# Reviewing a nanobody interface on a Gallaecimonas response regulator

The target was a response regulator transcription factor from Gallaecimonas pentaromativorans, possibly a single domain of it. Its site combined hydrophobic helical surfaces with neighboring loops and a few charged side chains. The binder was a 120-residue nanobody, numbered here sequentially rather than by an antibody scheme.

Target sequence: MSTPSLVAIVDDEAPIRAALNSLVRVLGYQAVEFDCAEAFLASAAYSHSQCQCLIVDVQMPGMSGLELLDKLKNEANPLPVIIISAHFESKTKQKPDGALCMLSKPFSAEQMIACLDEALSA

Starting nanobody: QVQLQESGGGLVQPGGSLRLSCAASGLSSKPIIMSWYRQAPGKERELVATTRLRRDSTQYADSVKGRFTISRDNAKNTVSLQMNSLKPEDTAVYYCNLITFEYFELEPYWGQGTQVTVSS

Structure prediction before any mutation:
Amino acid sequence: MSTPSLVAIVDDEAPIRAALNSLVRVLGYQAVEFDCAEAFLASAAYSHSQCQCLIVDVQMPGMSGLELLDKLKNEANPLPVIIISAHFESKTKQKPDGALCMLSKPFSAEQMIACLDEALSA
Amino acid sequence: QVQLQESGGGLVQPGGSLRLSCAASGLSSKPIIMSWYRQAPGKERELVATTRLRRDSTQYADSVKGRFTISRDNAKNTVSLQMNSLKPEDTAVYYCNLITFEYFELEPYWGQGTQVTVSS
Repeated sequence: MSTPSLVAIVDDEAPIRAALNSLVRVLGYQAVEFDCAEAFLASAAYSHSQCQCLIVDVQMPGMSGLELLDKLKNEANPLPVIIISAHFESKTKQKPDGALCMLSKPFSAEQMIACLDEALSA
Repeated sequence: QVQLQESGGGLVQPGGSLRLSCAASGLSSKPIIMSWYRQAPGKERELVATTRLRRDSTQYADSVKGRFTISRDNAKNTVSLQMNSLKPEDTAVYYCNLITFEYFELEPYWGQGTQVTVSS
């Protein structure tokens, strides 16, 4: 039997991070949490390419989600990245280069499921 | 107000078939998980079948694989369980369970249960 896909979740807000973990797990995937981009970059999920999708918040202390995305892009890392952002930023409607999806909080489960399906379907 | 309406239970002979249905009303969002659980007298409630709001994501208890089929109609928020080759061991109250995700919260909803009795 194949191992369920692993989704990395990077968000500095503990309640949001926990909610995303729960959603990812009830959808049948595995999840791993990080409270900052630097923690993800120090992890085996990154260094050993153990995750198949990254969900990252834009605004975090330290390295932002966009800076993390740029780092992965500059490394030619094929990891699918789902950017999530605060709804105050809805006026900037451009999906960042290299991201698979961009979702505004609060997003529907259907929006996240569509992104995860694209990232993990093959 | 969310309400789950289960139907399709009843008495059937071994080897027979039944189709359970559960329809939800009052939901503000599409359920991300739809499941059937069952509870036989004196036993703990167990998962029978589950389907997720993602392509080709179904799971069955080992005891029902190949005999039961879960299906859902997302437009009507309805989940069904086709039960074939029924055995006395399948006798239980069957419960519909739906899970939604709104405002970063998972919310479960449970039906009242429908009795399935398989008697020789």

Every structure and effect described here was computed, not measured. Each round made one or more substitutions in the template, the best design up to that point, and was judged against it.

## CDR2 and L106, around target S22 to Y29

Binding under R54I with S57A, both in CDR2, was predicted to be impaired. Binder R54 had hydrogen-bonded to the backbone of target L27 and rested against L27 and Y29, while binder S57 only grazed L27. Isoleucine cannot form that side-chain bond, but the variant gave no reliable pose and the substitutions could not be separated.

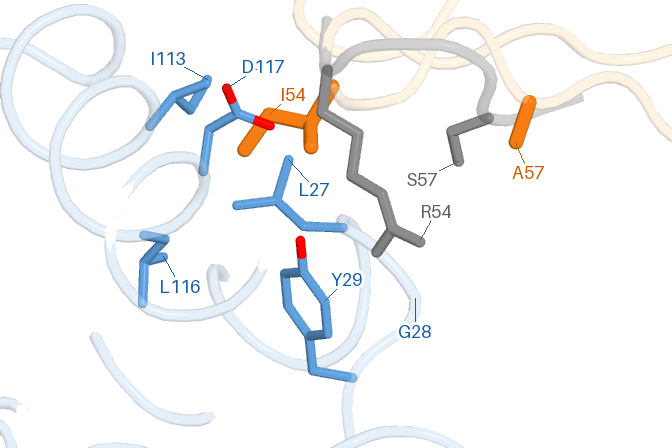
R54I and S57A near target L27, G28 and Y29, with old side chains gray, new ones orange and target residues blue. Dashes in these pictures mark polar contacts in a single prediction; a bond that most other predictions lack is treated as absent in the text.

For the binder carrying L53M and L106T, predicted association was strongly disfavored. Binder L53 in CDR2 had lain against target I113, and L106 in CDR3 against target S22 and V26. Methionine is more flexible than leucine and threonine smaller and more polar, so either may have loosened a hydrophobic contact. The pose was unresolved.

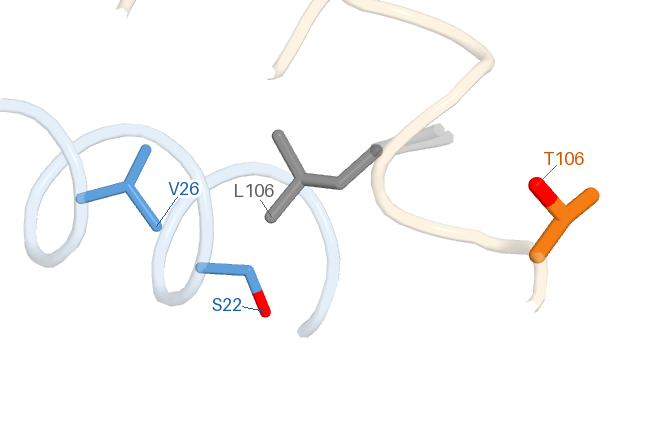
L106T beside target S22 and V26, with the variant laid onto the template's pose.

Introducing L53Y and L106Q gave much looser predicted binding. The same two leucines gave way to a bulky ring and a polar amide, possibly poor partners for target I113 and V26, although no dependable complex emerged to show it.

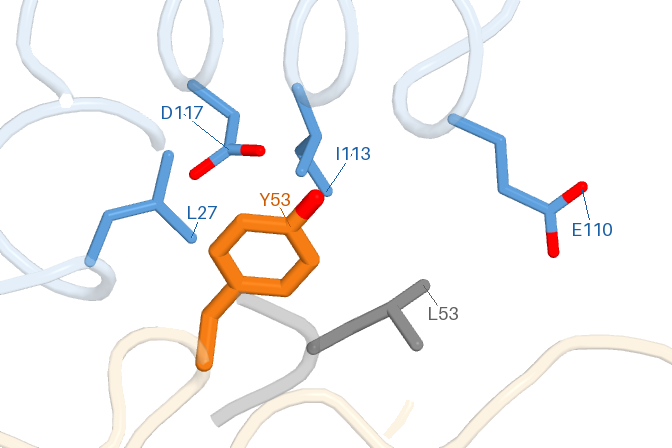
L53Y near target L27, E110, I113 and D117.

The next round tested L106D alone, and the prediction was sharply reduced binding. The model could not place this binder with confidence. A carboxylate against target V26 would be costly to strip of water, suggesting that this position needed a nonpolar side chain.

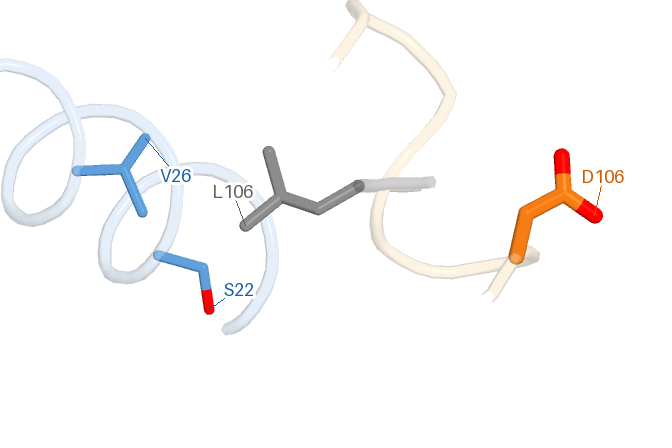
L106D beside target S22 and V26, with the variant superimposed on the template's pose.

In the L53I variant, predicted recognition was poorer, and the pose was uncertain. Isoleucine keeps leucine's size and hydrophobicity but branches closer to the backbone, so the contact with target I113 probably depended on shape as well.

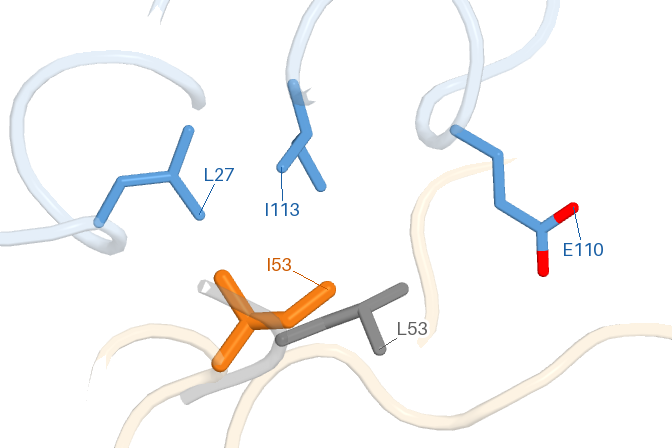
L53I near target L27, E110 and I113.

Modelled binding was impaired under R55N. This CDR2 arginine had only brushed target D117 and S121, too little to explain the result, and the variant had no trustworthy pose. Losing a positive charge near the acidic D117 may have mattered.

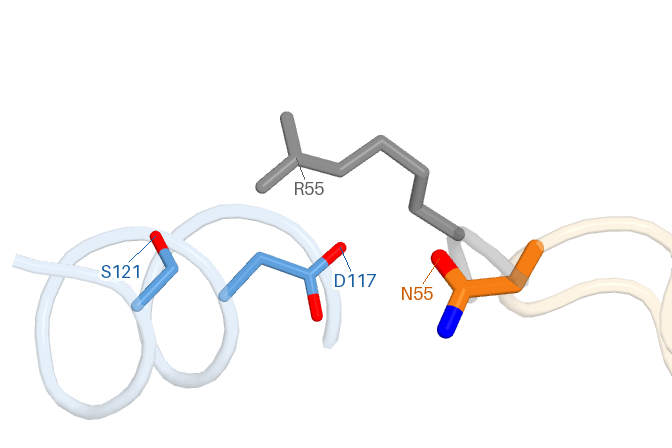
R55N beside target D117 and S121.

With R54Y and L106I together, predicted association was less favorable than for the template. The pair replaced the arginine bonded to target L27 and reshaped the leucine over target S22 and V26. Without a settled pose, neither could be singled out.

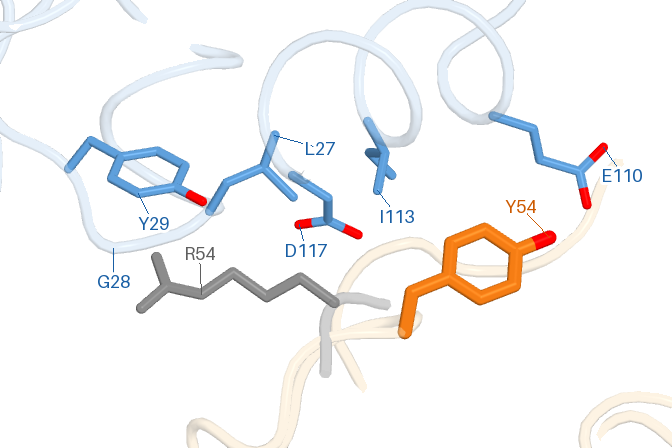
R54Y near target L27, G28 and Y29, with the variant laid onto the template's pose.

Introducing R54Y alone led to much looser predicted binding, again with no firm placement. A rigid tyrosine presumably could not reproduce arginine's reach to the target L27 backbone. The contacts did not explain why the loss had been milder alongside L106I.

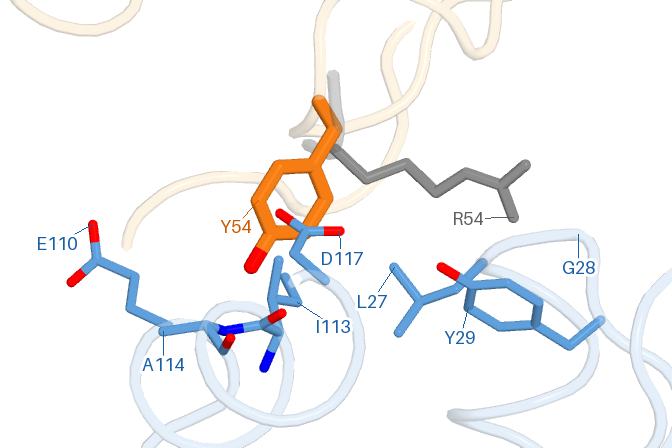
R54Y among target L27, Y29, I113 and D117, with the variant overlaid on the template's pose.

## The F104 pocket and the flanks of CDR2

S57D and F104D were tried together, and the predicted result was greatly reduced binding. Binder F104 in CDR3 had sat among target I16, A19, L20, K105, P106 and F107. A small charged group in that largely nonpolar pocket seemed likelier to be responsible than the change at peripheral S57, though no credible pose or single substitution tested this.

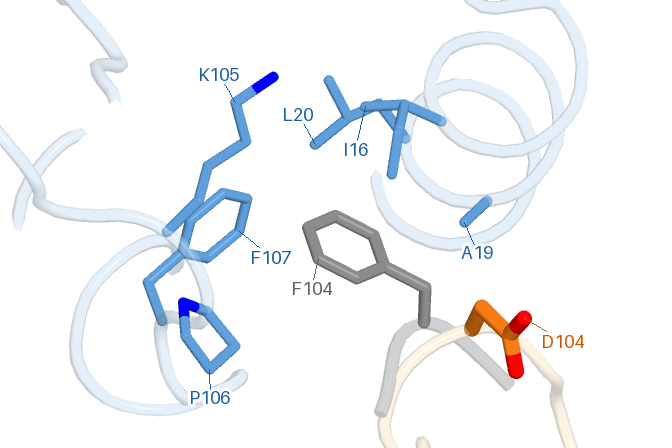
F104D among target I16, A19, L20, K105, P106 and F107.

In the R52Y variant, computed recognition was poorer. Binder R52 in CDR2 had hydrogen-bonded to the backbone of target V26 and lain along L27 and G28. The new pose was ambiguous, but arginine may have been better able to reach a backbone carbonyl near the helix end.

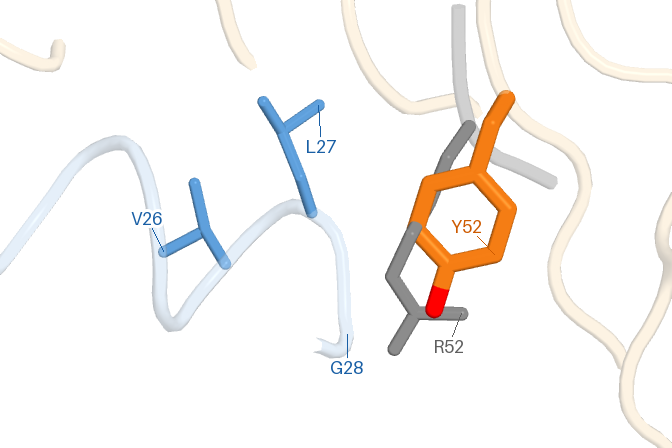
R52Y beside target V26, L27 and G28.

Binding under S57G was predicted to improve, and this design became the template. Glycine had no steady target contact where serine had skimmed target L27, and binder F101 lost its contact with target A19. The contacts therefore did not explain the gain, although glycine's backbone freedom may have eased the CDR2 conformation.

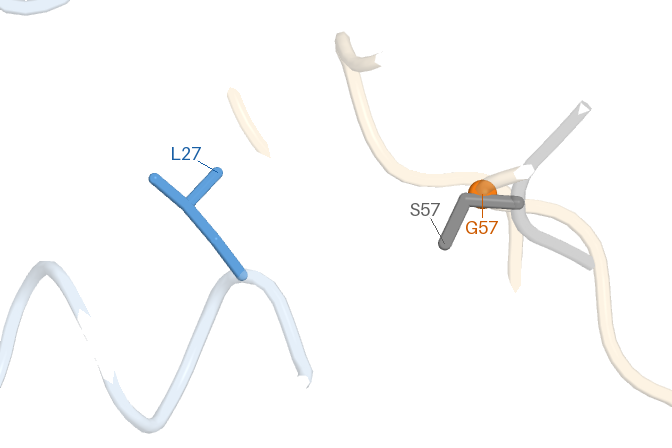
S57G near target L27.

## The CDR3 aromatics and the CDR1 edge

For the binder carrying F101M and F104L, modelled association was much less favorable. Binder M101 kept phenylalanine's contacts with target L23 and A109. L104 retained target I16, A19 and F107 and reached L20, but lost K105 and P106, while binder Y103 moved against target K105, P106 and F107. That rearrangement apparently did not make up for removing both rings.

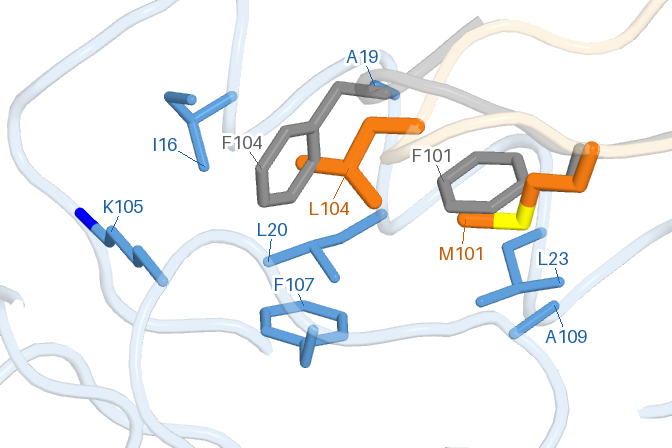
F104L and F101M among target I16, A19, L20, L23, K105, F107 and A109.

Introducing K30L and F104Y gave tighter predicted binding, and both were carried forward. In CDR1, leucine still touched target E110 but gave up lysine's salt bridge, which was evidently dispensable in this combination. Binder Y104 kept a ring against target I16, A19, P106 and F107, though no longer K105. Neither substitution could be credited alone, and no new contact accounted for the gain.

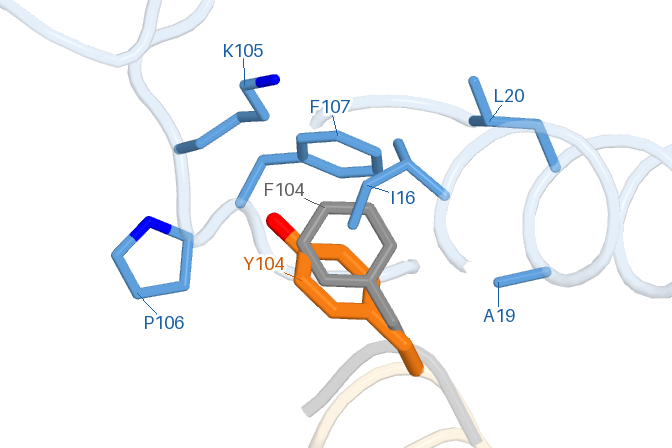
F104Y among target I16, A19, L20, K105, P106 and F107.

Y104L came next, and it reduced predicted binding. Leucine held on to target I16 and A19 but lost P106 and F107, even as binder F101 regained target A19. This single substitution suggested that an aromatic ring was better at spanning the pocket from helix to loop.

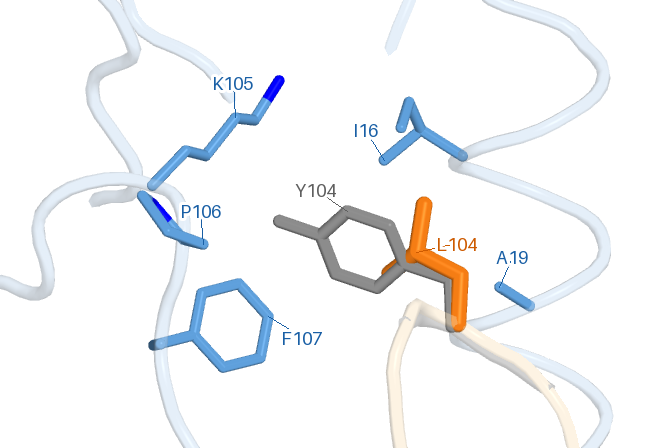
Y104L among target I16, A19, K105, P106 and F107.

In the variant with L30I and F101H, predicted recognition was far poorer, and no convincing complex formed in the model. Binder L30 had touched target E110, and F101 had covered target L23 and A109. Histidine is aromatic but more polar, plausibly a poor match for that patch, although the altered branching at position 30 could have contributed.

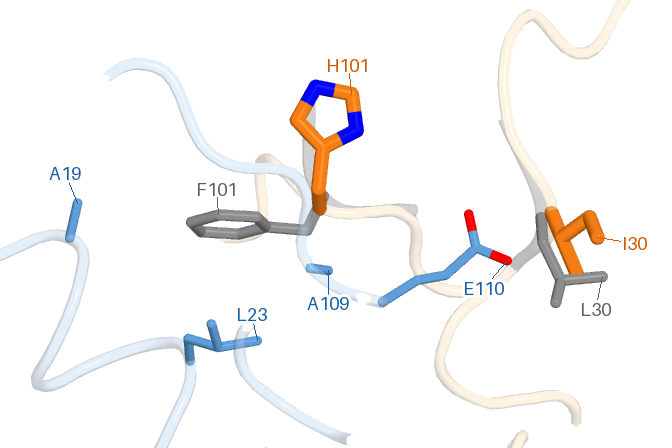
F101H and L30I near target A19, L23, A109 and E110, with the variant laid onto the template's pose.

## The surface around target V26 and Y29

Predicted binding improved under the CDR1 pair S29V and I33V, and both entered the template. Binder position 29 made no steady target contact before or after, and V33 met target V26 as isoleucine had. Elsewhere, binder I99 gained contact with V26, and binder R54 added a hydrogen bond to target Y29. The smaller valine may have allowed closer seating, but an indirect effect of S29V was also possible.

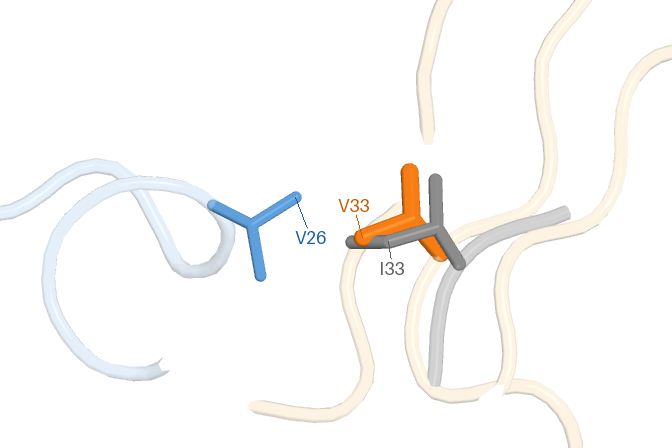
I33V beside target V26.

For this template carrying R54Y, predicted association was strongly disfavored. Tyrosine lay against target E110 and I113, abandoning arginine's hydrogen bonds to target L27 and Y29. Binder R52 gained a hydrogen bond to Y29 and a salt bridge with target D117, but lost its bond to the V26 backbone and its contact with G28. Binder R55 also lost its backbone hydrogen bond to D117. The new contacts apparently could not replace the original CDR2 network.

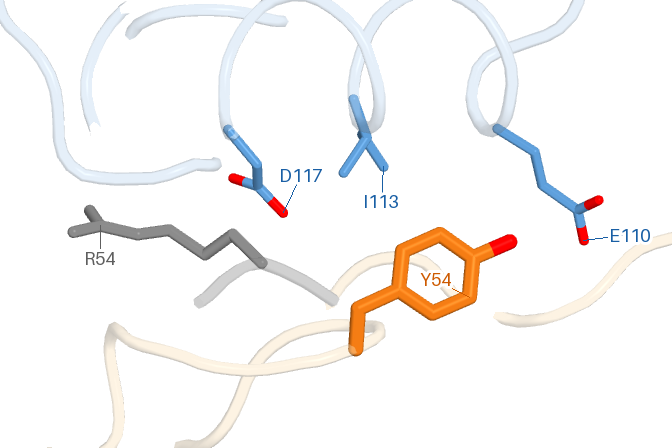
R54Y near target E110, I113 and D117, with the old binder laid onto the new pose.

## The resulting interface

The best design overall carried S29V, K30L, I33V, S57G and F104Y. It was predicted to bind far better than the starting nanobody, with a confidently modelled interface.

Final nanobody: QVQLQESGGGLVQPGGSLRLSCAASGLSVLPIVMSWYRQAPGKERELVATTRLRRDGTQYADSVKGRFTISRDNAKNTVSLQMNSLKPEDTAVYYCNLITFEYYELEPYWGQGTQVTVSS

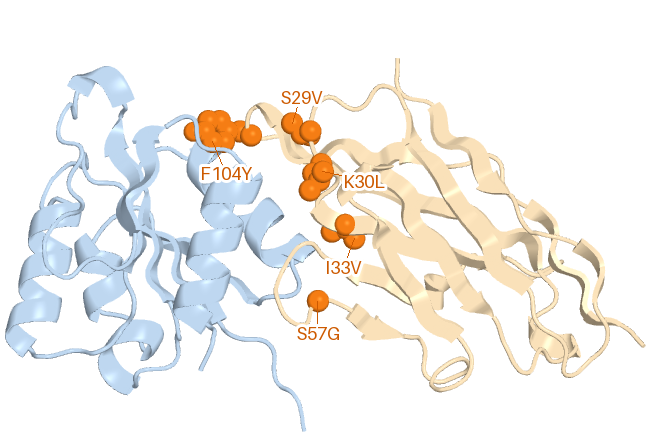
The whole final complex, with the target pale blue, the binder pale orange and side chains that differ from the start as orange spheres.

The predictions favored an aromatic ring at binder position 104, spanning target I16, A19, P106 and F107, and phenylalanine at 101 over target L23 and A109, although 101 was never changed alone. Target V26 was covered by nonpolar binder residues V33, I99 and L106. Target I113 met binder I32 and L53, where leucine was preferred even to isoleucine.

Along the polar edge, the predictions favored arginine at binder positions 52 and 54, bonding to the target V26 and L27 backbone and to Y29, and at 55, beside target D117 and S121. Glycine suited binder position 57, and the salt bridge to target E110 was not required. The changes to avoid, on these predictions, were charged or polar groups on the hydrophobic patches, leucine in place of the ring at 104, and tyrosine in place of R52 or R54.